# Reading a minibinder interface, side chain by side chain

Let's begin with a tyrosine. It sits on a helix of our target, a bacterial four-helix bundle protein, among small hydrophobic side chains and a few arginines. Facing it is a 67-residue minibinder with two helices.

Here is the target: MKLDHEKLDVYCVALDFAVWAYTVCRSLKGLDRPMRDQLIQASQSNAQNIAEGCGKISAADRGRFLQIAGGSARECGAILDILGRCDVLDRETVLKGKNFLVRIVAMLTRMIEYGNLLREGEVEYEHVNENEHVNENEHEDQSGQLTQRETL

And the starting binder: MSDEENKKLHKLMKSDLKILFKAMQSALKAEDDDDDDDDDDDDDDDDAKIIKKISRSMRSQVQKFMS

This is the structural model for those sequences.
Amino acid sequence: MKLDHEKLDVYCVALDFAVWAYTVCRSLKGLDRPMRDQLIQASQSNAQNIAEGCGKISAADRGRFLQIAGGSARECGAILDILGRCDVLDRETVLKGKNFLVRIVAMLTRMIEYGNLLREGEVEYEHVNENEHVNENEHEDQSGQLTQRETL
Amino acid sequence: MSDEENKKLHKLMKSDLKILFKAMQSALKAEDDDDDDDDDDDDDDDDAKIIKKISRSMRSQVQKFMS
């Protein structure tokens, strides 16, 4: 199952990122401690929400946790950007961290979209705006029999 | 993967993350404090080695479920 592999892949990458964040940030001191703590906390929240989502059977529940994880991953990116702009972390380090995060966000996005497709198969959620032309307004629907006339 | 195996894996992931992140928190607390003079063992990154060891163990357990 491709979803099962991606669940394990994103978990492992999130774990690697959390370990990386710790190893990079453990020596930050003084005025940099609050941002260090914020980065470490967000990296852990990302992994924890991935683990929570991967255990859910419901696609909707899984998507909810994966969306939270995605928010935490993006928070990590913002913190890394700030640390780089403040010259606390060098450019190479920031890029390495962002490399983890790009992979994580891409995997989370695909998993969330897959879950949305599964729900579409059960309960249709339509964006009326996009379907307006296709619907042609249905003038056939209030005349559903017209919709069933043969196609020519 | 079977439904039972997935539940086991999920439980393992959550438990392992708690252990790992608690180890990280303890290590950061120790580094933030002045501490005394001699954490002498043989190096200054014992906590990093422990965290890496835990991480490798977690990854090995996950791989077991992938087969």
């Amino acid at each position: 199952m491709k979803l099962d592999h991606e669940k394990l892949d994103v978990y492992c990458v999130a774990l690697d990122f959390a370990v990386w964040a710790y190893t990079v940030c453990r020596s930050l001191k003084g005025l940099d401690r609050p941002m260090r703590d914020q980065l470490i906390q967000a990296s852990q929240s990302n992994a924890q929400n991935i683990a929570e989502g991967c255990g859910k059977i419901s696609a909707a529940d899984r998507g909810r946790f994966l969306q939270i994880a995605g928010g935490s991953a993006r928070e990590c990116g913002a913190i890394l950007d700030i640390l780089g702009r403040c010259d606390v972390l060098d450019r190479e380090t920031v890029l390495k961290g962002k490399n983890f995060l790009v992979r994580i966000v891409a995997m989370l996005t695909r998993m969330i979209e897959y879950g949305n497709l599964l729900r579409e198969g059960e309960v249709e959620y339509e964006h009326v705006n996009e379907n307006e032309h296709v619907n042609e307004n249905e003038h056939e629907d209030q005349s559903g029999q017209l919709t069933q006339r043969e196609t020519l | 993967m079977s439904d039972e195996e997935n539940k086991k894996l999920h439980k393992l992931m959550k438990s392992d993350l708690k252990i790992l992140f608690k180890a990280m928190q303890s290590a950061l607390k120790a580094e933030d404090d002045d501490d005394d003079d001699d954490d002498d063992d043989d190096d200054d990154d014992d906590d990093a080695k422990i965290i890496k060891k835990i991480s490798r163990s977690m990854r090995s357990q996950v791989q077991k479920f992938m087969s």

Every structure and outcome you will see is computed, and none is measured in an assay. Each round changes the parent sequence, meaning the best binder so far, and is judged against it.

## 1. Binder position 35

We start with D35->A, and predicted affinity is about the same. Neither side chain holds a lasting contact with the target in this comparison, so removing the charge seems to cost little. We keep the parent sequence.

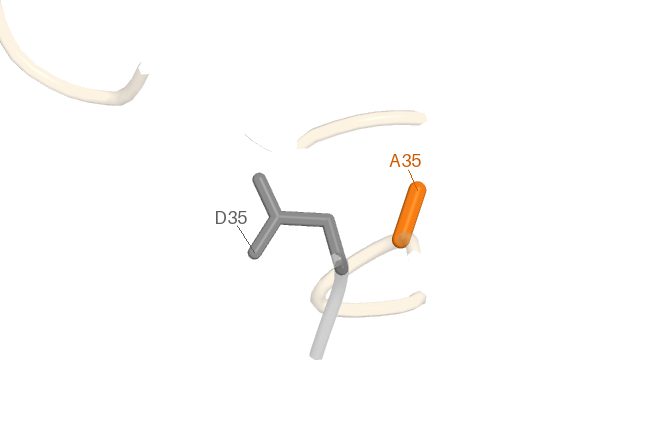
D35->A, with no target residue near enough to draw; close-ups show old side chains in gray, new ones in orange and target residues in blue. The close-ups each come from a single predicted structure, whose polar contacts are dashed; only those that persist from model to model count as bonds in the text.

## 2. Binder position 1

M1->G also makes no real difference to the calculation. The terminal methionine only grazes target D4, and glycine finds no regular partner. Binder M13 picks up target C54, but the substitution is not retained.

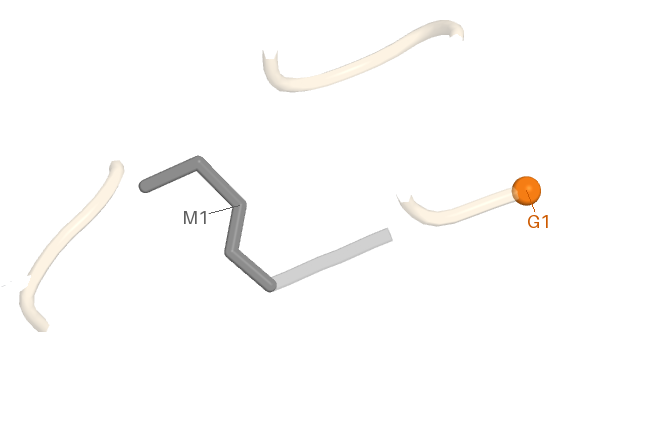
M1->G, with the old binder laid onto the new pose and no target residue in drawing range.

## 3. Binder position 31

With E31->L, predicted binding holds level. A first-helix salt bridge to target R26 gives way to leucine packing against that arginine, which binder A48 now touches too. Arginine has a greasy stem beneath its charge, so one interaction may compensate for the other. E31 stays.

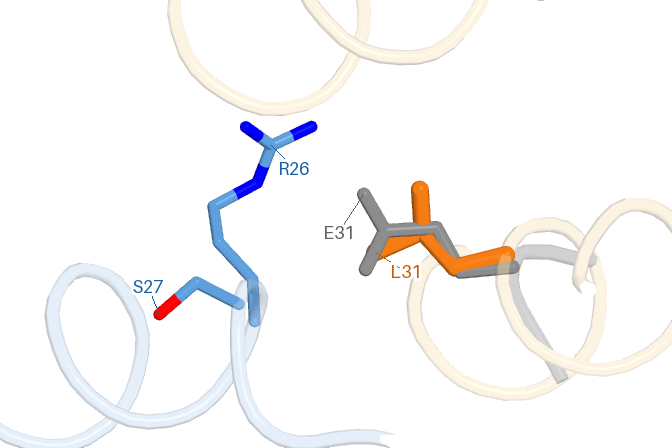
E31->L beside target R26 and S27.

## 4. Binder position 48

On the second helix, A48->Y leaves predicted affinity essentially unchanged. Alanine scarcely reaches R26 and Y22, our opening tyrosine, on the target. The new ring rests against both, plus T23. Notice that added contact need not bring a gain. The parent sequence stands.

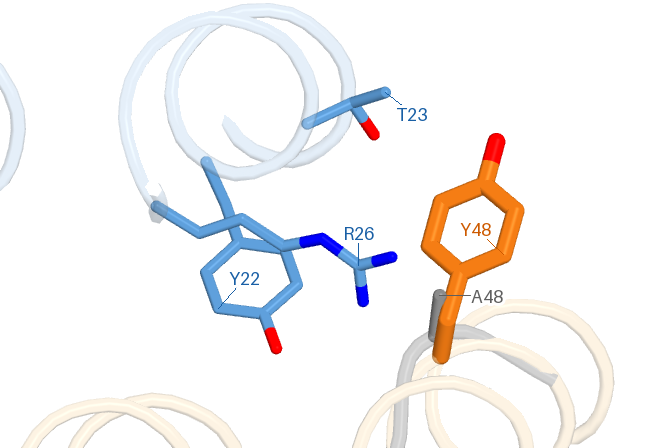
A48->Y with target Y22, T23 and R26.

## 5. Binder positions 17 and 21

Now take L17->P with F21->Y. The pair is predicted to diminish binding sharply, and we discard it. In the parent sequence, L17 lies against target Y11, A47 and Q48, and F21 against A18, Q44, A47 and Q48. The variant cannot be placed reliably. Proline may disrupt the helix, or the added hydroxyl may fit badly; we cannot separate them.

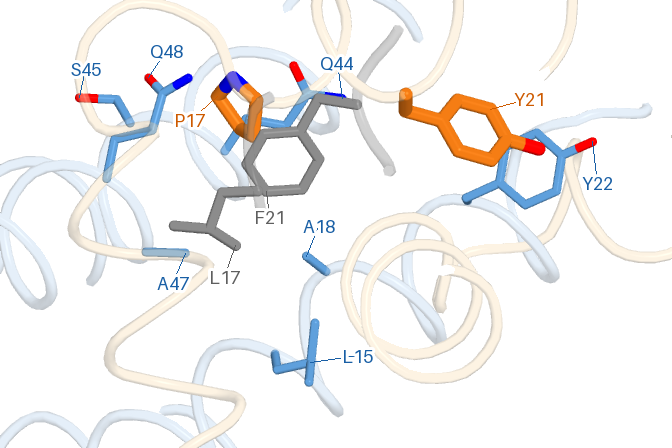
L17->P and F21->Y laid onto the earlier pose, near target A18, Q44, A47 and Q48.

## 6. Binder position 24

M24->D is strongly disfavored by the calculation. Methionine reaches from the first helix to target V19 and Y22, whereas aspartate leaves the docking uncertain. A short, charged side chain probably pays to shed water here and gets no partner in return. We keep M24.

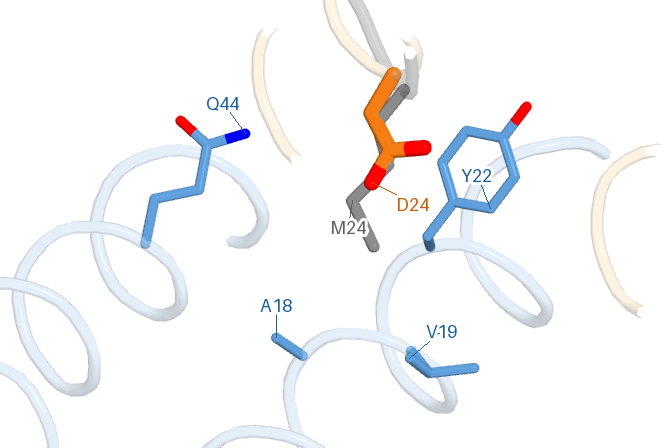
M24->D among target A18, V19, Y22 and Q44.

## 7. Binder position 21

For F21->L, predicted affinity is lower. Leucine still meets target Q44 and Q48 but loses A18 and A47, and binder L17 slips off target Y11. New contacts elsewhere, including a salt bridge from binder D44 to target R26, do not make up the difference. The larger ring, which we retain, seems better at reaching those two alanines.

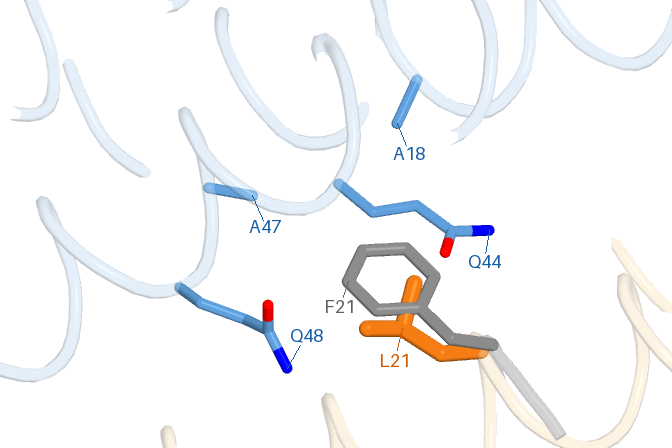
F21->L with target A18, Q44, A47 and Q48.

## 8. Binder positions 17 and 62

Together, L17->F and V62->R are expected to hurt a great deal, so neither goes forward. L17 and V62 approach target Y11 from different helices, with V62 also touching L8. No dependable arrangement emerges for the variant. Crowding by the ring and charge on a hydrophobic patch are both plausible causes.

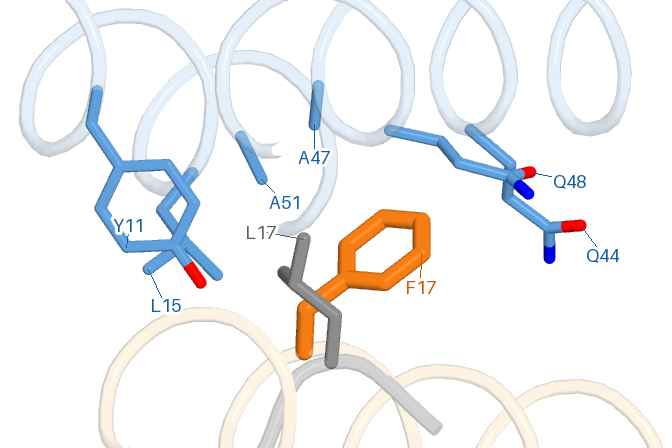
L17->F, one of the two substitutions, near target Y11, A47, Q48 and A51.

## 9. Binder positions 13 and 28

Combine M13->F with L28->E, and predicted affinity is far lower. Originally M13 leans on target Y11, while L28 nestles among Y22, R26, R36 and I40. Glutamate might look attractive near arginines, but it gives up leucine's hydrophobic surface, and the ring at 13 could also be responsible. The binder's placement becomes unclear, and we drop both.

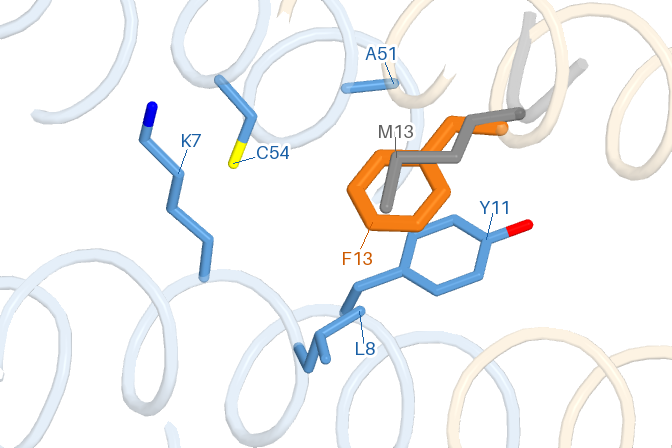
M13->F, from this pair, near target L8, Y11, A51 and C54.

## 10. Binder position 20

L20->W is predicted to diminish binding severely. Leucine only brushes target L15 and V19, yet with tryptophan the complex has no trustworthy pose. Perhaps the big ring does not fit between the helices: light contact need not mean spare room. L20 remains.

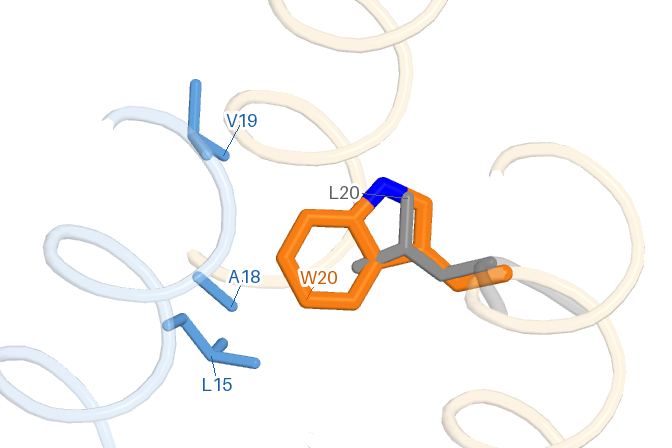
L20->W facing target L15, A18 and V19.

## 11. Binder positions 9 and 27

The calculation disfavors L9->G with A27->K. On the parent sequence's first helix, L9 covers target L8 and A27 sits against Y22; the variant's geometry is in doubt. Glycine removes packing and can loosen a helix, while lysine brings bulk and positive charge near target R26. Either could matter, and neither is kept.

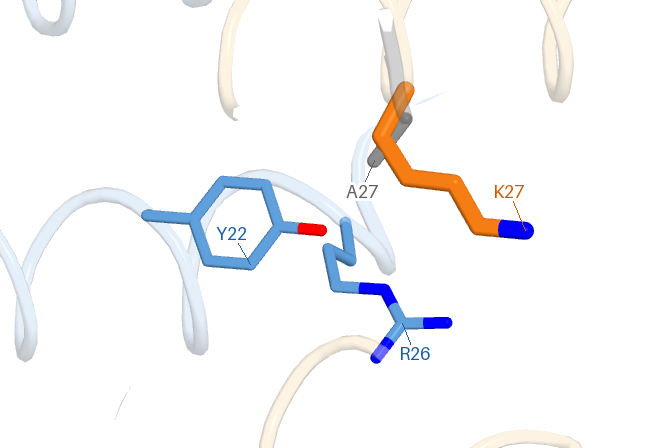
A27->K, one half of the pair, beside target Y22 and R26.

## 12. Binder positions 21 and 28

F21->Y returns, now with L28->Y, and predicted affinity is much lower. We lose any clear picture of the packing around target A18 and I40. Both positions may prefer purely hydrophobic side chains, but F21->Y never appears alone, so it cannot take the blame by itself. We set the pair aside.

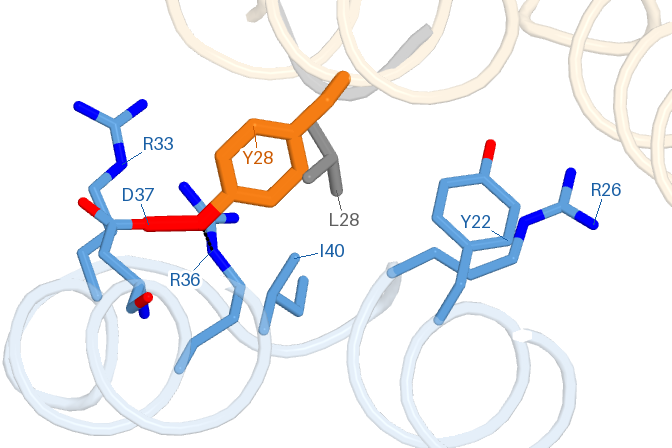
L28->Y, from this pair, among target Y22, R26, R36 and I40.

## 13. Binder positions 51 and 59

The calculation is indifferent to I51->L with R59->H, both on the second helix. Leucine keeps target Y22 but lets go of V19. Histidine replaces the salt bridge to target D16 with a hydrogen bond, and both it and binder V62 touch target C12. Gains and losses may cancel, and the parent sequence is unchanged.

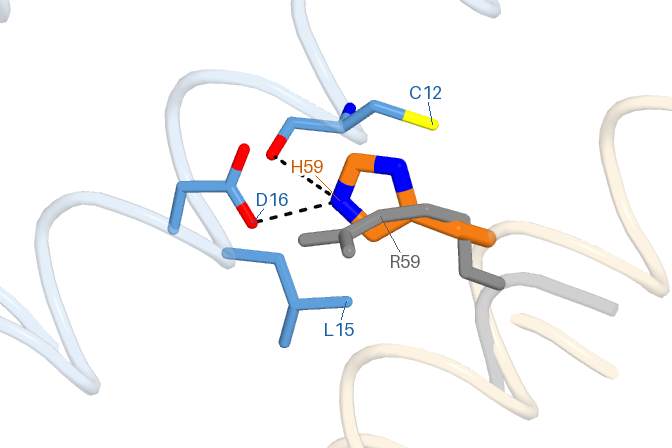
R59->H, one of the two substitutions, with target C12, L15 and D16.

## 14. Binder position 48

A48->L is predicted to boost binding greatly, and it gives us a new parent sequence. Where alanine hardly reaches, leucine settles against target Y22, T23 and R26. But tyrosine met the same residues in round 4 without benefit, so the contacts alone don't explain this. Leucine's compact shape or its preference for helices may suit the spot better.

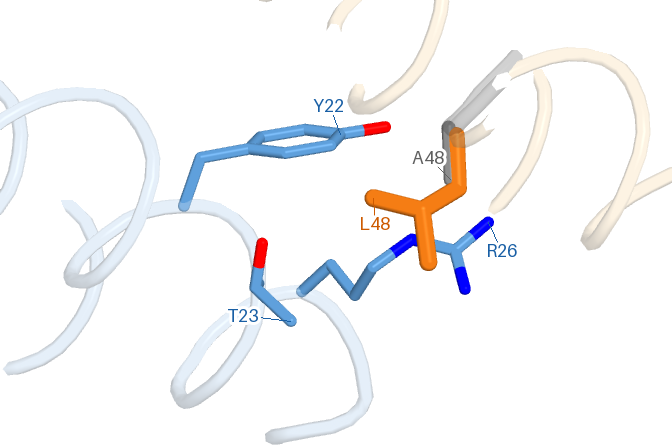
A48->L with target Y22, T23 and R26.

## 15. Binder positions 52 and 55

Against this new parent sequence, K52->L with S55->W has little predicted effect. Position 52 stays marginal, just skimming target V19. At 55, serine touches only target L15, while tryptophan spreads across L15, D16 and V19 and hydrogen-bonds to D16. There appears to be room for the ring, but the pair offers no net gain and is left behind.

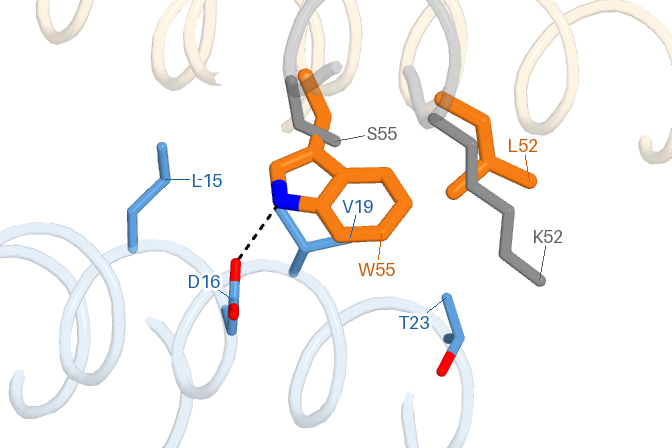
K52->L and S55->W near target L15, D16, V19 and T23.

## 16. Binder positions 10 and 66

H10->S with M66->V is expected to help, and both join the parent sequence. Histidine at this stage rests on target G55; serine instead hydrogen-bonds to the backbone of A51. In the tail, valine keeps methionine's contacts with target H5 and L8. Meanwhile, binder D3 and K7 gain target I57, and binder N6 hydrogen-bonds to target K7. The smaller side chains may let this end sit closer, though we cannot credit either alone.

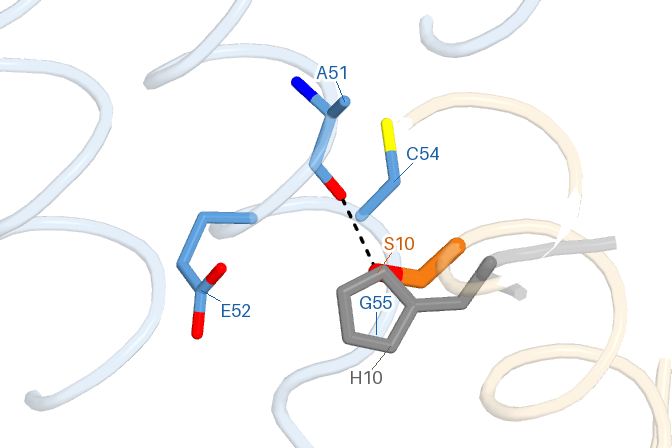
H10->S, from this pair, with target A51, E52, C54 and G55.

## 17. Binder positions 6 and 40

With N6->Q and D40->A, predicted affinity stays about where it is. Glutamine preserves the hydrogen bond to target K7 and reaches I57, while binder K7 loses I57, which looks like an even exchange. Position 40, in the loop, has no consistent partner either way. We adopt neither substitution.

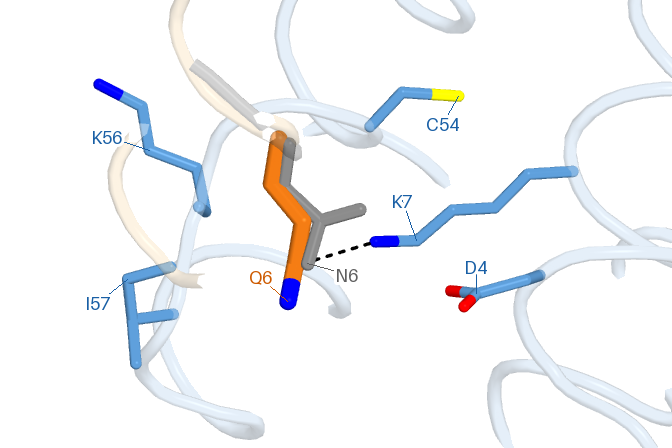
N6->Q, one of the two substitutions, near target D4, K7 and I57.

## What this target wants

The best design carries A48->L, H10->S and M66->V. Its interface is confidently modelled, and its predicted affinity is far higher than at the start.

Here is its sequence: MSDEENKKLSKLMKSDLKILFKAMQSALKAEDDDDDDDDDDDDDDDDLKIIKKISRSMRSQVQKFVS

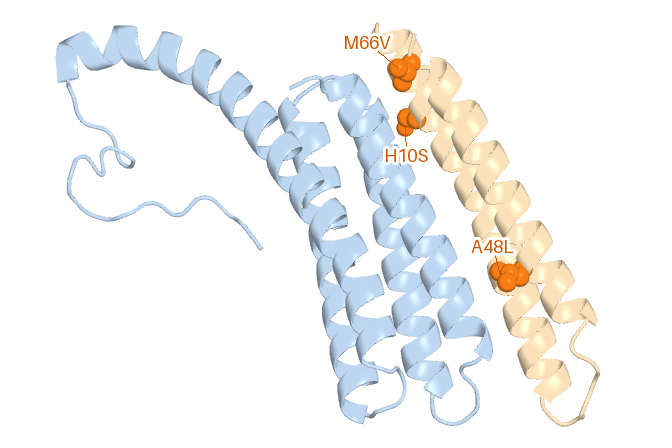
The final complex, with the target pale blue, the binder pale orange and side chains that differ from the start as orange spheres.

The predictions favor a hydrophobic stripe along the binder's first helix. Keep phenylalanine at 21, near target A18, and an uncharged side chain such as methionine at 24, against V19 and Y22. Binder M13, L17, A27 and L28 continue that stripe, although they are only changed in pairs.

From the second helix, the calculation prefers leucine at 48, joining binder M24, A27, L28 and I51 around target Y22. Toward the other end, it favors serine at 10, bonded to the target backbone, together with valine at 66. Salt bridges flank the packing, including binder K14 to target E52, binder D32 to target R33 and R36, and binder R59 to target D16.

The predictions argue against aspartate at 24, shrinking 21 to leucine and forcing tryptophan into 20. With less certainty about individual causes, they also warn against helix breakers, new charges and extra bulk in the packed face. Around that central tyrosine, fit appears to matter more than how much a side chain touches.